# Designing an antibody Fv against a polymerase beta nucleotidyltransferase domain

Target, a polymerase beta nucleotidyltransferase domain-containing protein from the Microgenomates group (residues unprefixed): MSPHLQSEVTSITRQLISKYRPVKIILFGSGARNDPHANDLDFLIIKNDVPNRSLDRMRQVRSLVQKKAAADFLIMTEFELQERISLQDPFALQITQHGQLLYG

Starting Fv (heavy chain H:, light chain L:, each numbered sequentially): VH: EVQLVESGAEVKKPGSSVKVSCKASGGTFSFSTITWVRQAPGQGLEWVGGFDRLFGKSNYAQKFQGRVTITADESTSTAYMELTSLTSEDTAVYYCARRGHSPNENNPPWGQGTLVTVSS VL: DIQLTQSPSSLSASVGDRVTITCQASQDVIIPPNWYQQKPGKAPNLLIYDANPSQTGVPSRFRGSGSGTDFTFTISSLQPEDIATYYCQQQFQAILTFGQGTRLEIK

Co-folded model of the target and the binder:
Amino acid sequence: MSPHLQSEVTSITRQLISKYRPVKIILFGSGARNDPHANDLDFLIIKNDVPNRSLDRMRQVRSLVQKKAAADFLIMTEFELQERISLQDPFALQITQHGQLLYG
Amino acid sequence: EVQLVESGAEVKKPGSSVKVSCKASGGTFSFSTITWVRQAPGQGLEWVGGFDRLFGKSNYAQKFQGRVTITADESTSTAYMELTSLTSEDTAVYYCARRGHSPNENNPPWGQGTLVTVSS
Amino acid sequence: DIQLTQSPSSLSASVGDRVTITCQASQDVIIPPNWYQQKPGKAPNLLIYDANPSQTGVPSRFRGSGSGTDFTFTISSLQPEDIATYYCQQQFQAILTFGQGTRLEIK
């Protein structure tokens, strides 16, 4: 991952902690695998007090965070992630096995 | 409000093991990260390790790797820390604490501490 | 595991003084450290979460700052009840580390 993307991860993470107040922040995808071709950042954000619709959650986060690189935000509650893990959802398992815990 | 209550003080001989419990009551426990911190007499705080209940994973400070096992029993809302091959340098108060569970919580709870004395 | 070096190890100051404690990480970190206050015979108490959160009920005289490897904790006007030992604490991935502590006393 390039120095510019590493700096962006730090910036986004600090803004999320101060402005959004999540329970956990996990980096996943090519950025978490230290892929030299990574162009995008993928964040899983765990927070309990959120709108029901995923798109509304993403819009809230995008309105709070100033970013310079392409970044995608996926927001789940603790219960939602726990349920996916218990059902052995491949996406949730991949994040818990290969994601990089940034906060929480 | 979550309260953490630890098991009572213990006196152990070198080479033995100790298992300290930490029971949570009130609030939401099942998604909390439980951590263990120790403090030897007159010394600073030292992180031992923790258990992430959401991911079902334990993590330990390098110093304790191989000697410590941290587990949790969700049905009883109790976490455990077991430390083996004790020496006098393991004499300390052992605290459990919740880490980063609720961002709106002003004072994340700590247990009252468990004194473990290892006498040679 | 990262290492945290805290300075000074002890400090004496008068009521009303500005007090500064530093915490240096052995490598760059993503998030600022937490700061804990511990009074004798008691468990540590979280004082600074996310570099001075406004909603915590923490007195405004307590501040955290810094980035990269260098962080500071400041008491703008020392009060008698601030006598304690202070610890910085860092999370890096799933690993926690505490500084050695700073014992604060009143002159």
């Amino acid at each position: 991952m390039s120095p510019h993307l590493q700096s962006e991860v730090t910036s986004i993470t600090r803004q999320l902690i101060s402005k959004y107040r999540p329970v956990k922040i996990i980096l996943f995808g090519s950025g978490a695998r230290n892929d030299p071709h990574a162009n995008d950042l993928d964040f899983l954000i765990i927070k309990n007090d959120v709108p029901n619709r995923s798109l509304d959650r993403m819009r809230q986060v995008r309105s709070l965070v100033q970013k310079k690189a392409a970044a995608d935000f996926l927001i789940m509650t603790e219960f939602e992630l726990q349920e996916r893990i218990s059902l052995q959802d491949p996406f949730a398992l991949q994040i818990t096995q290969h994601g990089q815990l940034l906060y929480g | 409000e979550v309260q953490l209550v630890e098991s009572g003080a213990e006196v152990k001989k070198p080479g033995s093991s100790v298992k300290v419990s930490c029971k949570a009551s009130g609030g939401t426990f099942s998604f909390s990260t439980i951590t263990w911190v120790r403090q030897a007499p007159g010394q600073g705080l030292e992180w031992v390790g923790g258990f992430d209940r959401l991911f079902g994973k334990s993590n330990y400070a390098q110093k304790f790797q191989g000697r410590v096992t941290i587990t949790a029993d969700e049905s009883t809302s109790t976490a455990y820390m077991e430390l083996t091959s004790l020496t006098s340098e393991d004499t300390a108060v052992y605290y459990c604490a919740r880490r980063g569970h609720s961002p709106n919580e002003n004072n994340p709870p700590w247990g009252q501490g468990t004194l473990v004395t290892v006498s040679s | 595991d990262i290492q945290l070096t805290q300075s000074p190890s002890s400090l004496s100051a008068s009521v009303g003084d500005r007090v500064t404690i530093t915490c240096q990480a052995s490598q760059d970190v993503i998030i600022p450290p937490n700061w804990y206050q511990q009074k004798p015979g008691k468990a540590p108490n979280l004082l600074i979460y996310d570099a001075n959160p406004s909603q915590t009920g923490v007195p405004s005289r307590f501040r955290g700052s810094g980035s990269g490897t260098d962080f500071t904790f400041t008491i703008s006007s020392l009060q008698p009840e601030d006598i304690a030992t202070y610890y910085c604490q860092q999370q890096f991935q799933a690993i926690l580390t505490f500084g050695q502590g700073t014992r604060l006393e009143i002159k």

All structures and effects on binding here are computational predictions, and none has been measured.

## 1. L:I30V

Problem: L:I30, in CDR-L1, rests against T13 on a target helix. What does the shorter valine do?

Solution: Predicted affinity holds about level, and the parent sequence stays. The pose shifts and valine meets T10, T13 and R14, suggesting that a smaller branched side chain also fits.

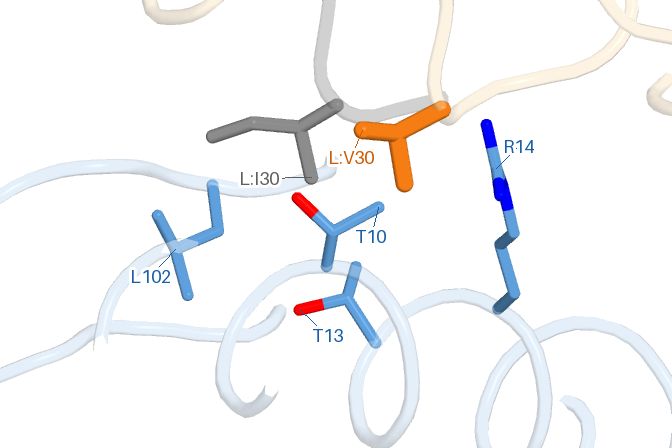
L:I30V near T10, T13 and R14, with the old side chain gray, the new one orange and target residues blue. Dashes in these pictures mark polar contacts in a single prediction; only those that persist from model to model count as bonds in the text.

## 2. H:D52T, H:F55I, L:Y49F

Problem: In CDR-H2, H:D52 forms a salt bridge with K24, and H:F55 contacts I26 and T96. Framework residue L:Y49 touches R21 and hydrogen-bonds to Y103. How do these substitutions fare together?

Solution: Predicted affinity falls steeply. The salt bridge and hydrogen bond disappear, and H:I55 keeps only T96. Any of these losses could contribute.

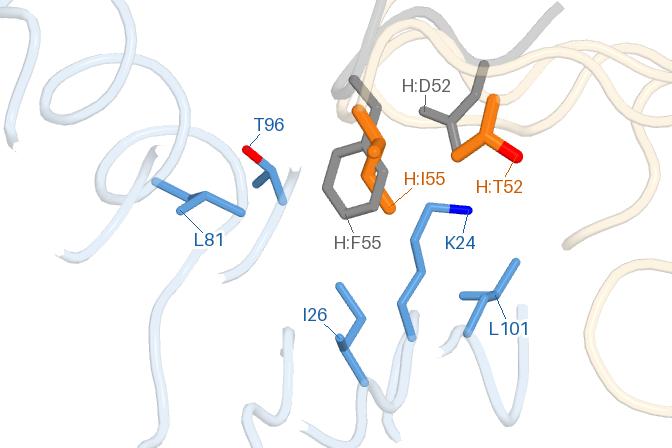
H:F55I and H:D52T beside K24, I26 and T96.

## 3. H:F31Q

Problem: The ring of H:F31, in CDR-H1, lies against E78, F79 and Q82. What happens with a polar glutamine?

Solution: The computed effect is roughly neutral, and the parent sequence is kept. Glutamine only grazes E78, while H:F55 gains K24, which may compensate.

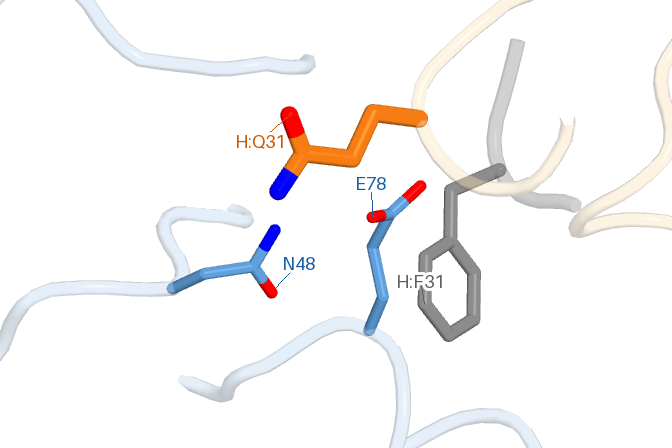
H:F31Q near N48 and E78, with the old binder laid onto the new pose.

## 4. L:Q91E

Problem: L:Q91, in CDR-L3, contacts Y103 and hydrogen-bonds to the backbone of G104. How does glutamate, similar in shape, compare?

Solution: It is computed to be strongly unfavorable. Only a faint contact with G104 remains. Glutamate cannot donate a hydrogen bond as the amide can, and its charge may be unwelcome at the target's C-terminus.

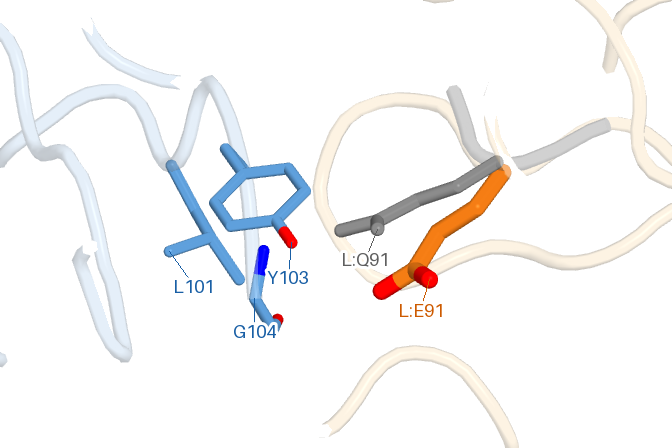
L:Q91E beside Y103 and G104.

## 5. L:Q91H

Problem: What if histidine takes the place of L:Q91 against Y103 and G104?

Solution: Predicted affinity falls. The ring keeps Y103, but the pose shifts and the G104 hydrogen bond is lost. Both replacements forfeit that bond, which suggests that glutamine's reach and donor geometry matter.

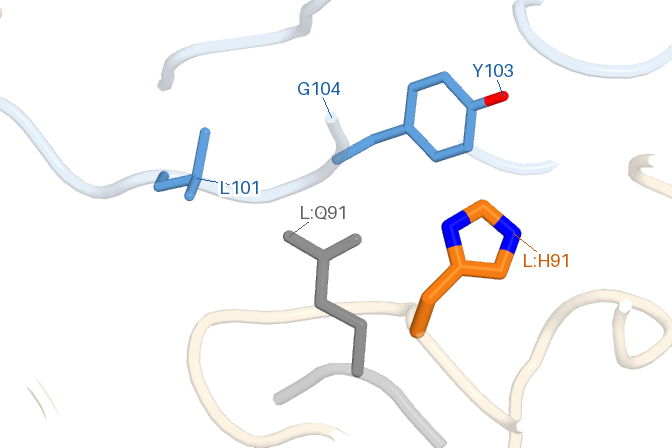
L:Q91H beside Y103 and G104.

## 6. H:D52L, H:G100S, L:I30F

Problem: H:D52 pairs with K24, L:I30 touches T13, and H:G100 in CDR-H3 has no stable contact. What follows from substituting all three?

Solution: Predicted affinity falls sharply. The mutant cannot be placed reliably on the target, so no contacts are available to explain the result.

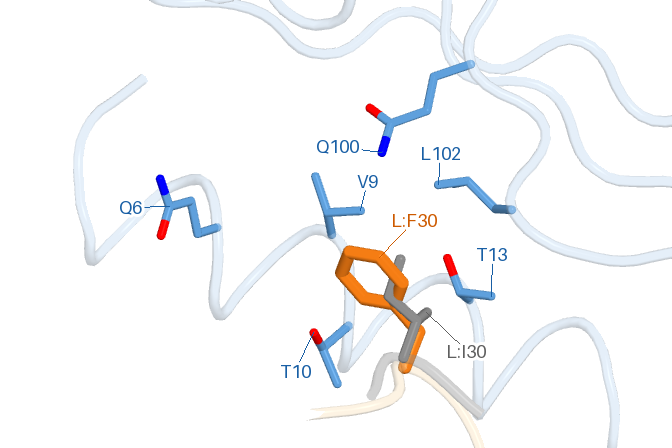
L:I30F near T10 and T13, with the mutant laid onto the parent's pose.

## 7. H:F31L, H:G100Y, L:P32K

Problem: H:F31 meets E78, F79 and Q82, H:G100 lacks a steady partner, and L:P32 in CDR-L1 lies against R14. Does this combination help or hurt?

Solution: It is computed to be highly unfavorable. Leucine loses F79, tyrosine just brushes Y103, and lysine finds no lasting contact. Repulsion from R14 or altered loop shapes could be responsible, but no substitution is isolated.

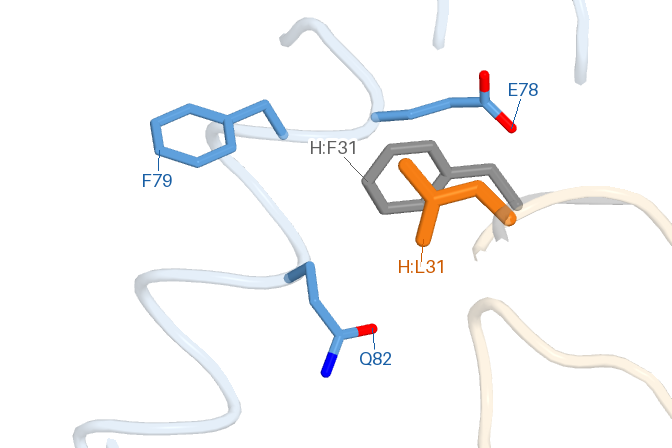
H:F31L beside E78, F79 and Q82.

## 8. L:P53R

Problem: L:P53, in CDR-L2, makes no steady contact with the target. What does arginine do there?

Solution: Predicted affinity rises, and this mutant becomes the parent sequence. Arginine lies against R21 despite their like charges, plausibly because guanidinium groups can stack. The pose also shifts: H:F55 gains G99 and L101, while H:L54 loses K24 and Q82. The benefit may therefore come partly from resettling the whole interface.

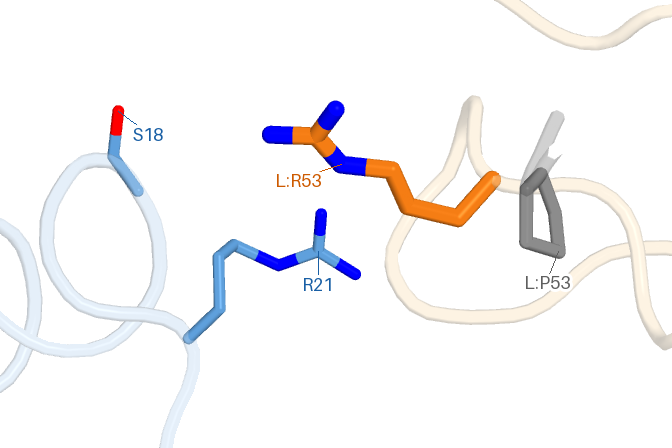
L:P53R near S18 and R21, with the old binder laid onto the new pose.

## 9. H:F31I, H:R99K, L:I30F

Problem: H:F31 now touches E78, L81, Q82 and I85, and L:I30 meets T10 and T13. H:R99, in CDR-H3, sits near K24 and hydrogen-bonds to the G104 backbone. How does this mutant compare?

Solution: Predicted affinity falls a long way. H:K99 and L:F30 keep their partners, but H:I31 loses its hold on the helix, and the L:V29 backbone loses a hydrogen bond to R14. Either loss might matter.

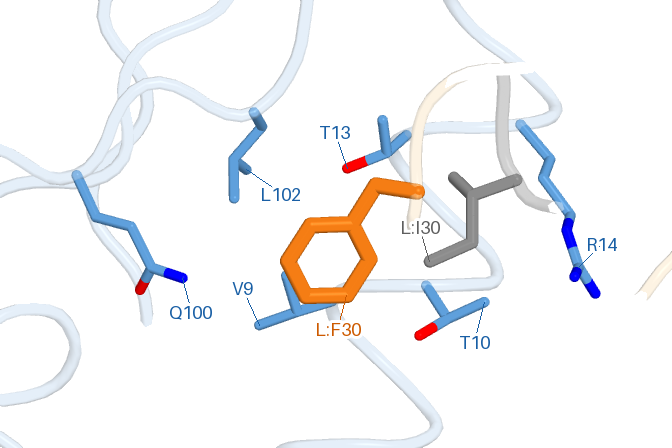
L:I30F beside T10, T13 and R14.

## 10. H:F31Y

Problem: What does adding a hydroxyl do to H:F31, lying against E78, L81, Q82 and I85?

Solution: The substitution is computed to be unfavorable. Tyrosine contacts E78, F79 and Q82 but leaves L81 and I85, perhaps because its polar tip suits those hydrocarbon side chains poorly.

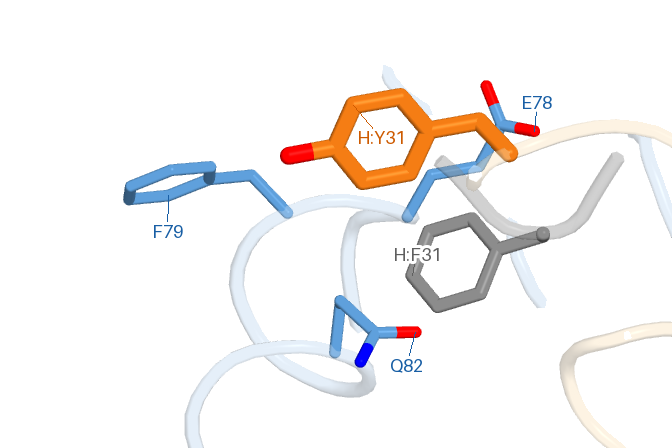
H:F31Y near E78, F79 and Q82, with the old binder laid onto the new pose.

## 11. H:L54N, H:R99I, L:R53L

Problem: H:L54 in CDR-H2 touches L81 and I95, H:R99 bonds to G104, and L:R53 lies against R21. Each arginine is near a positive target charge. What do neutral replacements at all three positions bring?

Solution: Predicted affinity falls. Asparagine trades I95 for K24, isoleucine loses the G104 bond, and leucine scarcely reaches R21. The lost contacts apparently outweigh any relief from repulsion.

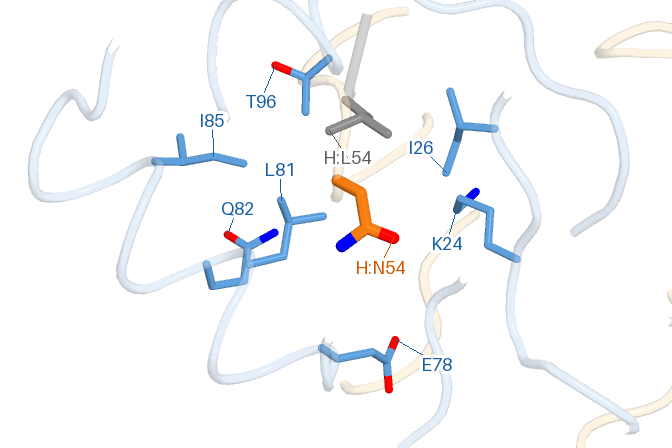
H:L54N near K24 and L81.

## 12. H:T33D, L:D50L, L:R53W

Problem: H:T33 in CDR-H1 grazes K24, and L:R53 contacts R21. L:D50 in CDR-L2 touches I17 and hydrogen-bonds to Y103. What is the net effect of these substitutions?

Solution: The mutant is computed to be very unfavorable. H:D33 forms a salt bridge with K24, but L:L50 loses Y103 and L:W53 leaves R21, merely skimming S18. The new ion pair seems unable to offset the other changes.

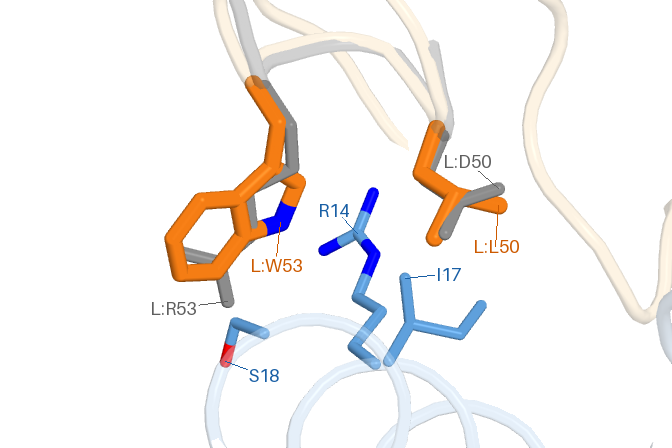
L:D50L and L:R53W near R14, I17 and S18, with the old binder laid onto the new pose.

## 13. H:F55S

Problem: H:F55 spans I26, T96, G99 and L101. What happens when it shrinks to serine?

Solution: Predicted affinity is about unchanged, so the parent sequence stands. Serine hardly reaches T96 and Q97, but H:L54 gains K24 and T96, and H:K57 hydrogen-bonds to the Q97 backbone. These neighbors may make up for the ring.

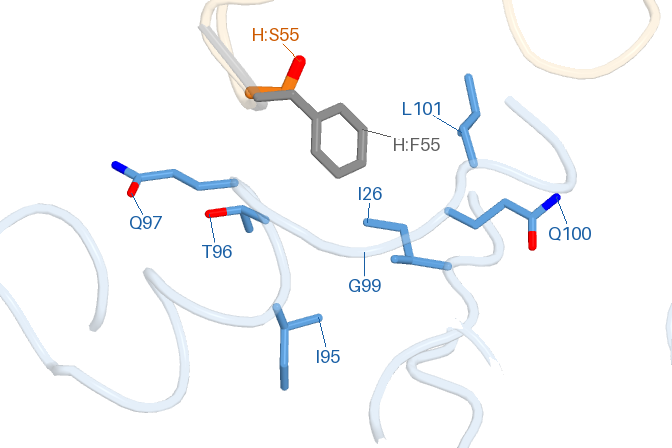
H:F55S near I26, T96, Q97 and L101.

## 14. H:D52N, H:R99K, L:I30L

Problem: H:D52 now only brushes L101, H:R99 bonds to G104 near K24, and L:I30 touches T10 and T13. How do three conservative substitutions fare?

Solution: Predicted affinity falls greatly. The contacts do not explain it, since they are nearly the same apart from H:K99 sitting farther from K24.

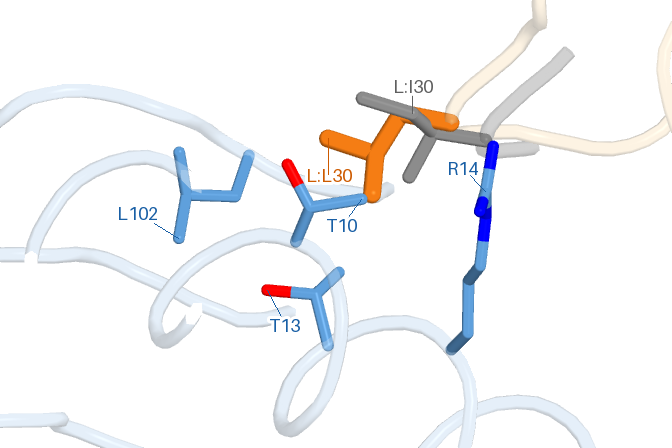
L:I30L beside T10, T13 and R14.

## 15. L:P32F

Problem: L:P32 now rests against I17. What does a large aromatic ring do here?

Solution: It is computed to be unfavorable. Phenylalanine contacts R14 instead, and L:D50 abandons Y103 for a salt bridge with R14. Compact, rigid proline may help keep these loops in register.

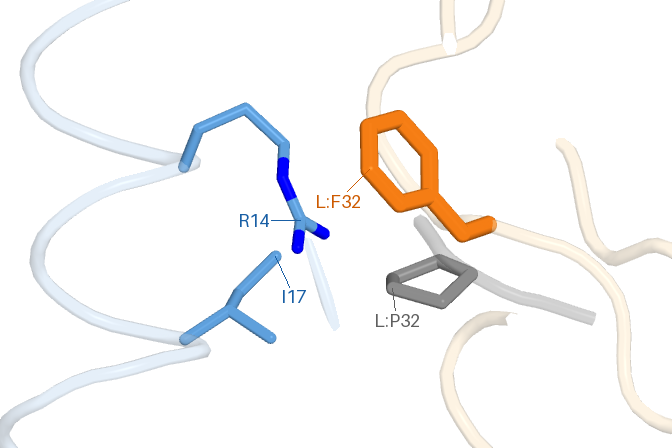
L:P32F beside R14 and I17.

## 16. H:F31N

Problem: H:F31 contacts polar E78 and Q82 as well as nonpolar L81 and I85. How does asparagine suit this mixed surface?

Solution: Predicted affinity falls. Asparagine hydrogen-bonds to E78 and Q82 but, like tyrosine, gives up L81 and I85. That may explain why glutamine was tolerated in the starting pose, where the ring had no such contacts to lose.

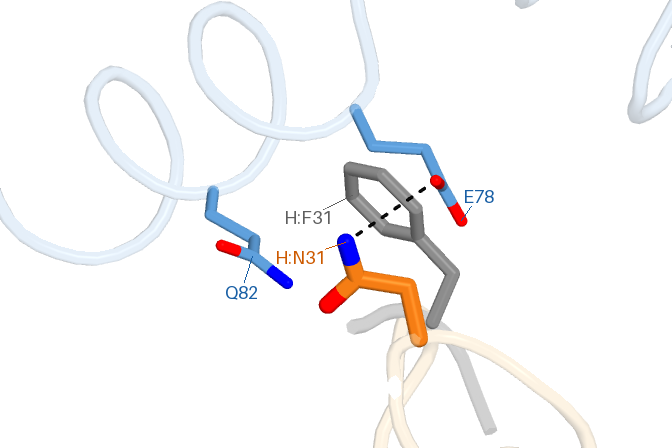
H:F31N near E78 and Q82, with the old binder laid onto the new pose.

## 17. H:S30A, H:E105N, L:A94H

Problem: H:S30 in CDR-H1 hydrogen-bonds to Q82, H:E105 in CDR-H3 has no stable contact, and L:A94 in CDR-L3 grazes L101. What do these substitutions yield?

Solution: Predicted affinity rises, and all three are carried forward. Alanine rests against Q82, histidine makes fuller contact with L101, and asparagine stays uninvolved. Added nonpolar contact or the removed charge may help, but credit cannot be divided.

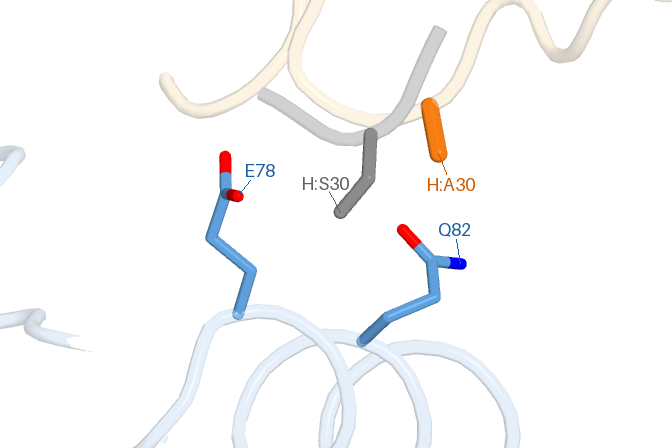
H:S30A beside E78 and Q82.

## What the predictions favor

The best design combines L:P53R, H:S30A, H:E105N and L:A94H. Its interface is confidently modelled, and its predicted affinity is far above that of the starting Fv.

Final sequence: VH: EVQLVESGAEVKKPGSSVKVSCKASGGTFAFSTITWVRQAPGQGLEWVGGFDRLFGKSNYAQKFQGRVTITADESTSTAYMELTSLTSEDTAVYYCARRGHSPNNNNPPWGQGTLVTVSS VL: DIQLTQSPSSLSASVGDRVTITCQASQDVIIPPNWYQQKPGKAPNLLIYDANRSQTGVPSRFRGSGSGTDFTFTISSLQPEDIATYYCQQQFQHILTFGQGTRLEIK

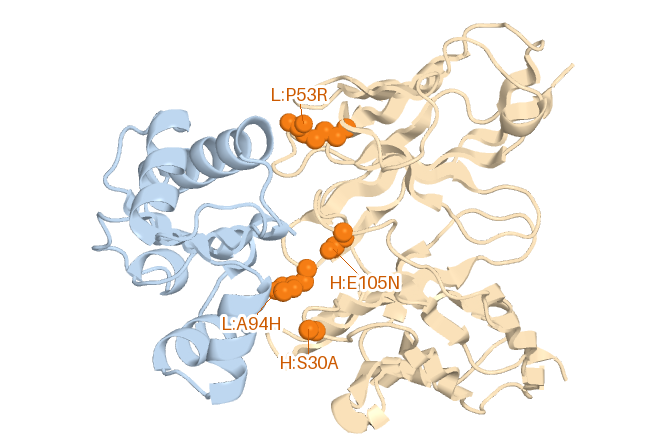
The final complex, with the target pale blue, the binder pale orange and the substituted side chains as orange spheres.

At the target's C-terminus, the predictions favor hydrogen bonds: glutamine at L:91 and arginine at H:99 for the G104 backbone, and aspartate at L:50 for Y103. The case for L:Q91 is clearest, because it was substituted alone.

Along the helix from T10 to S18, they favor a branched side chain at L:30 and proline at L:32. Arginine suits L:53, where in the final model it lies against R21 and hydrogen-bonds to the S18 backbone. On the opposite flank, L81 and I85 call for phenylalanine at H:31, with H:L54 and H:A30 alongside. H:F55 and L:H94 cover L101, although H:55 tolerates serine.

The predictions argue against glutamate or histidine at L:91, a bulky ring at L:32, and polar side chains at H:31 in the final pose. Every mutant that replaces H:D52 or H:R99 also loses predicted affinity, though always alongside other substitutions. A new salt bridge or hydrogen bond is not enough reason to accept a substitution, nor is a nearby like charge enough to reject one.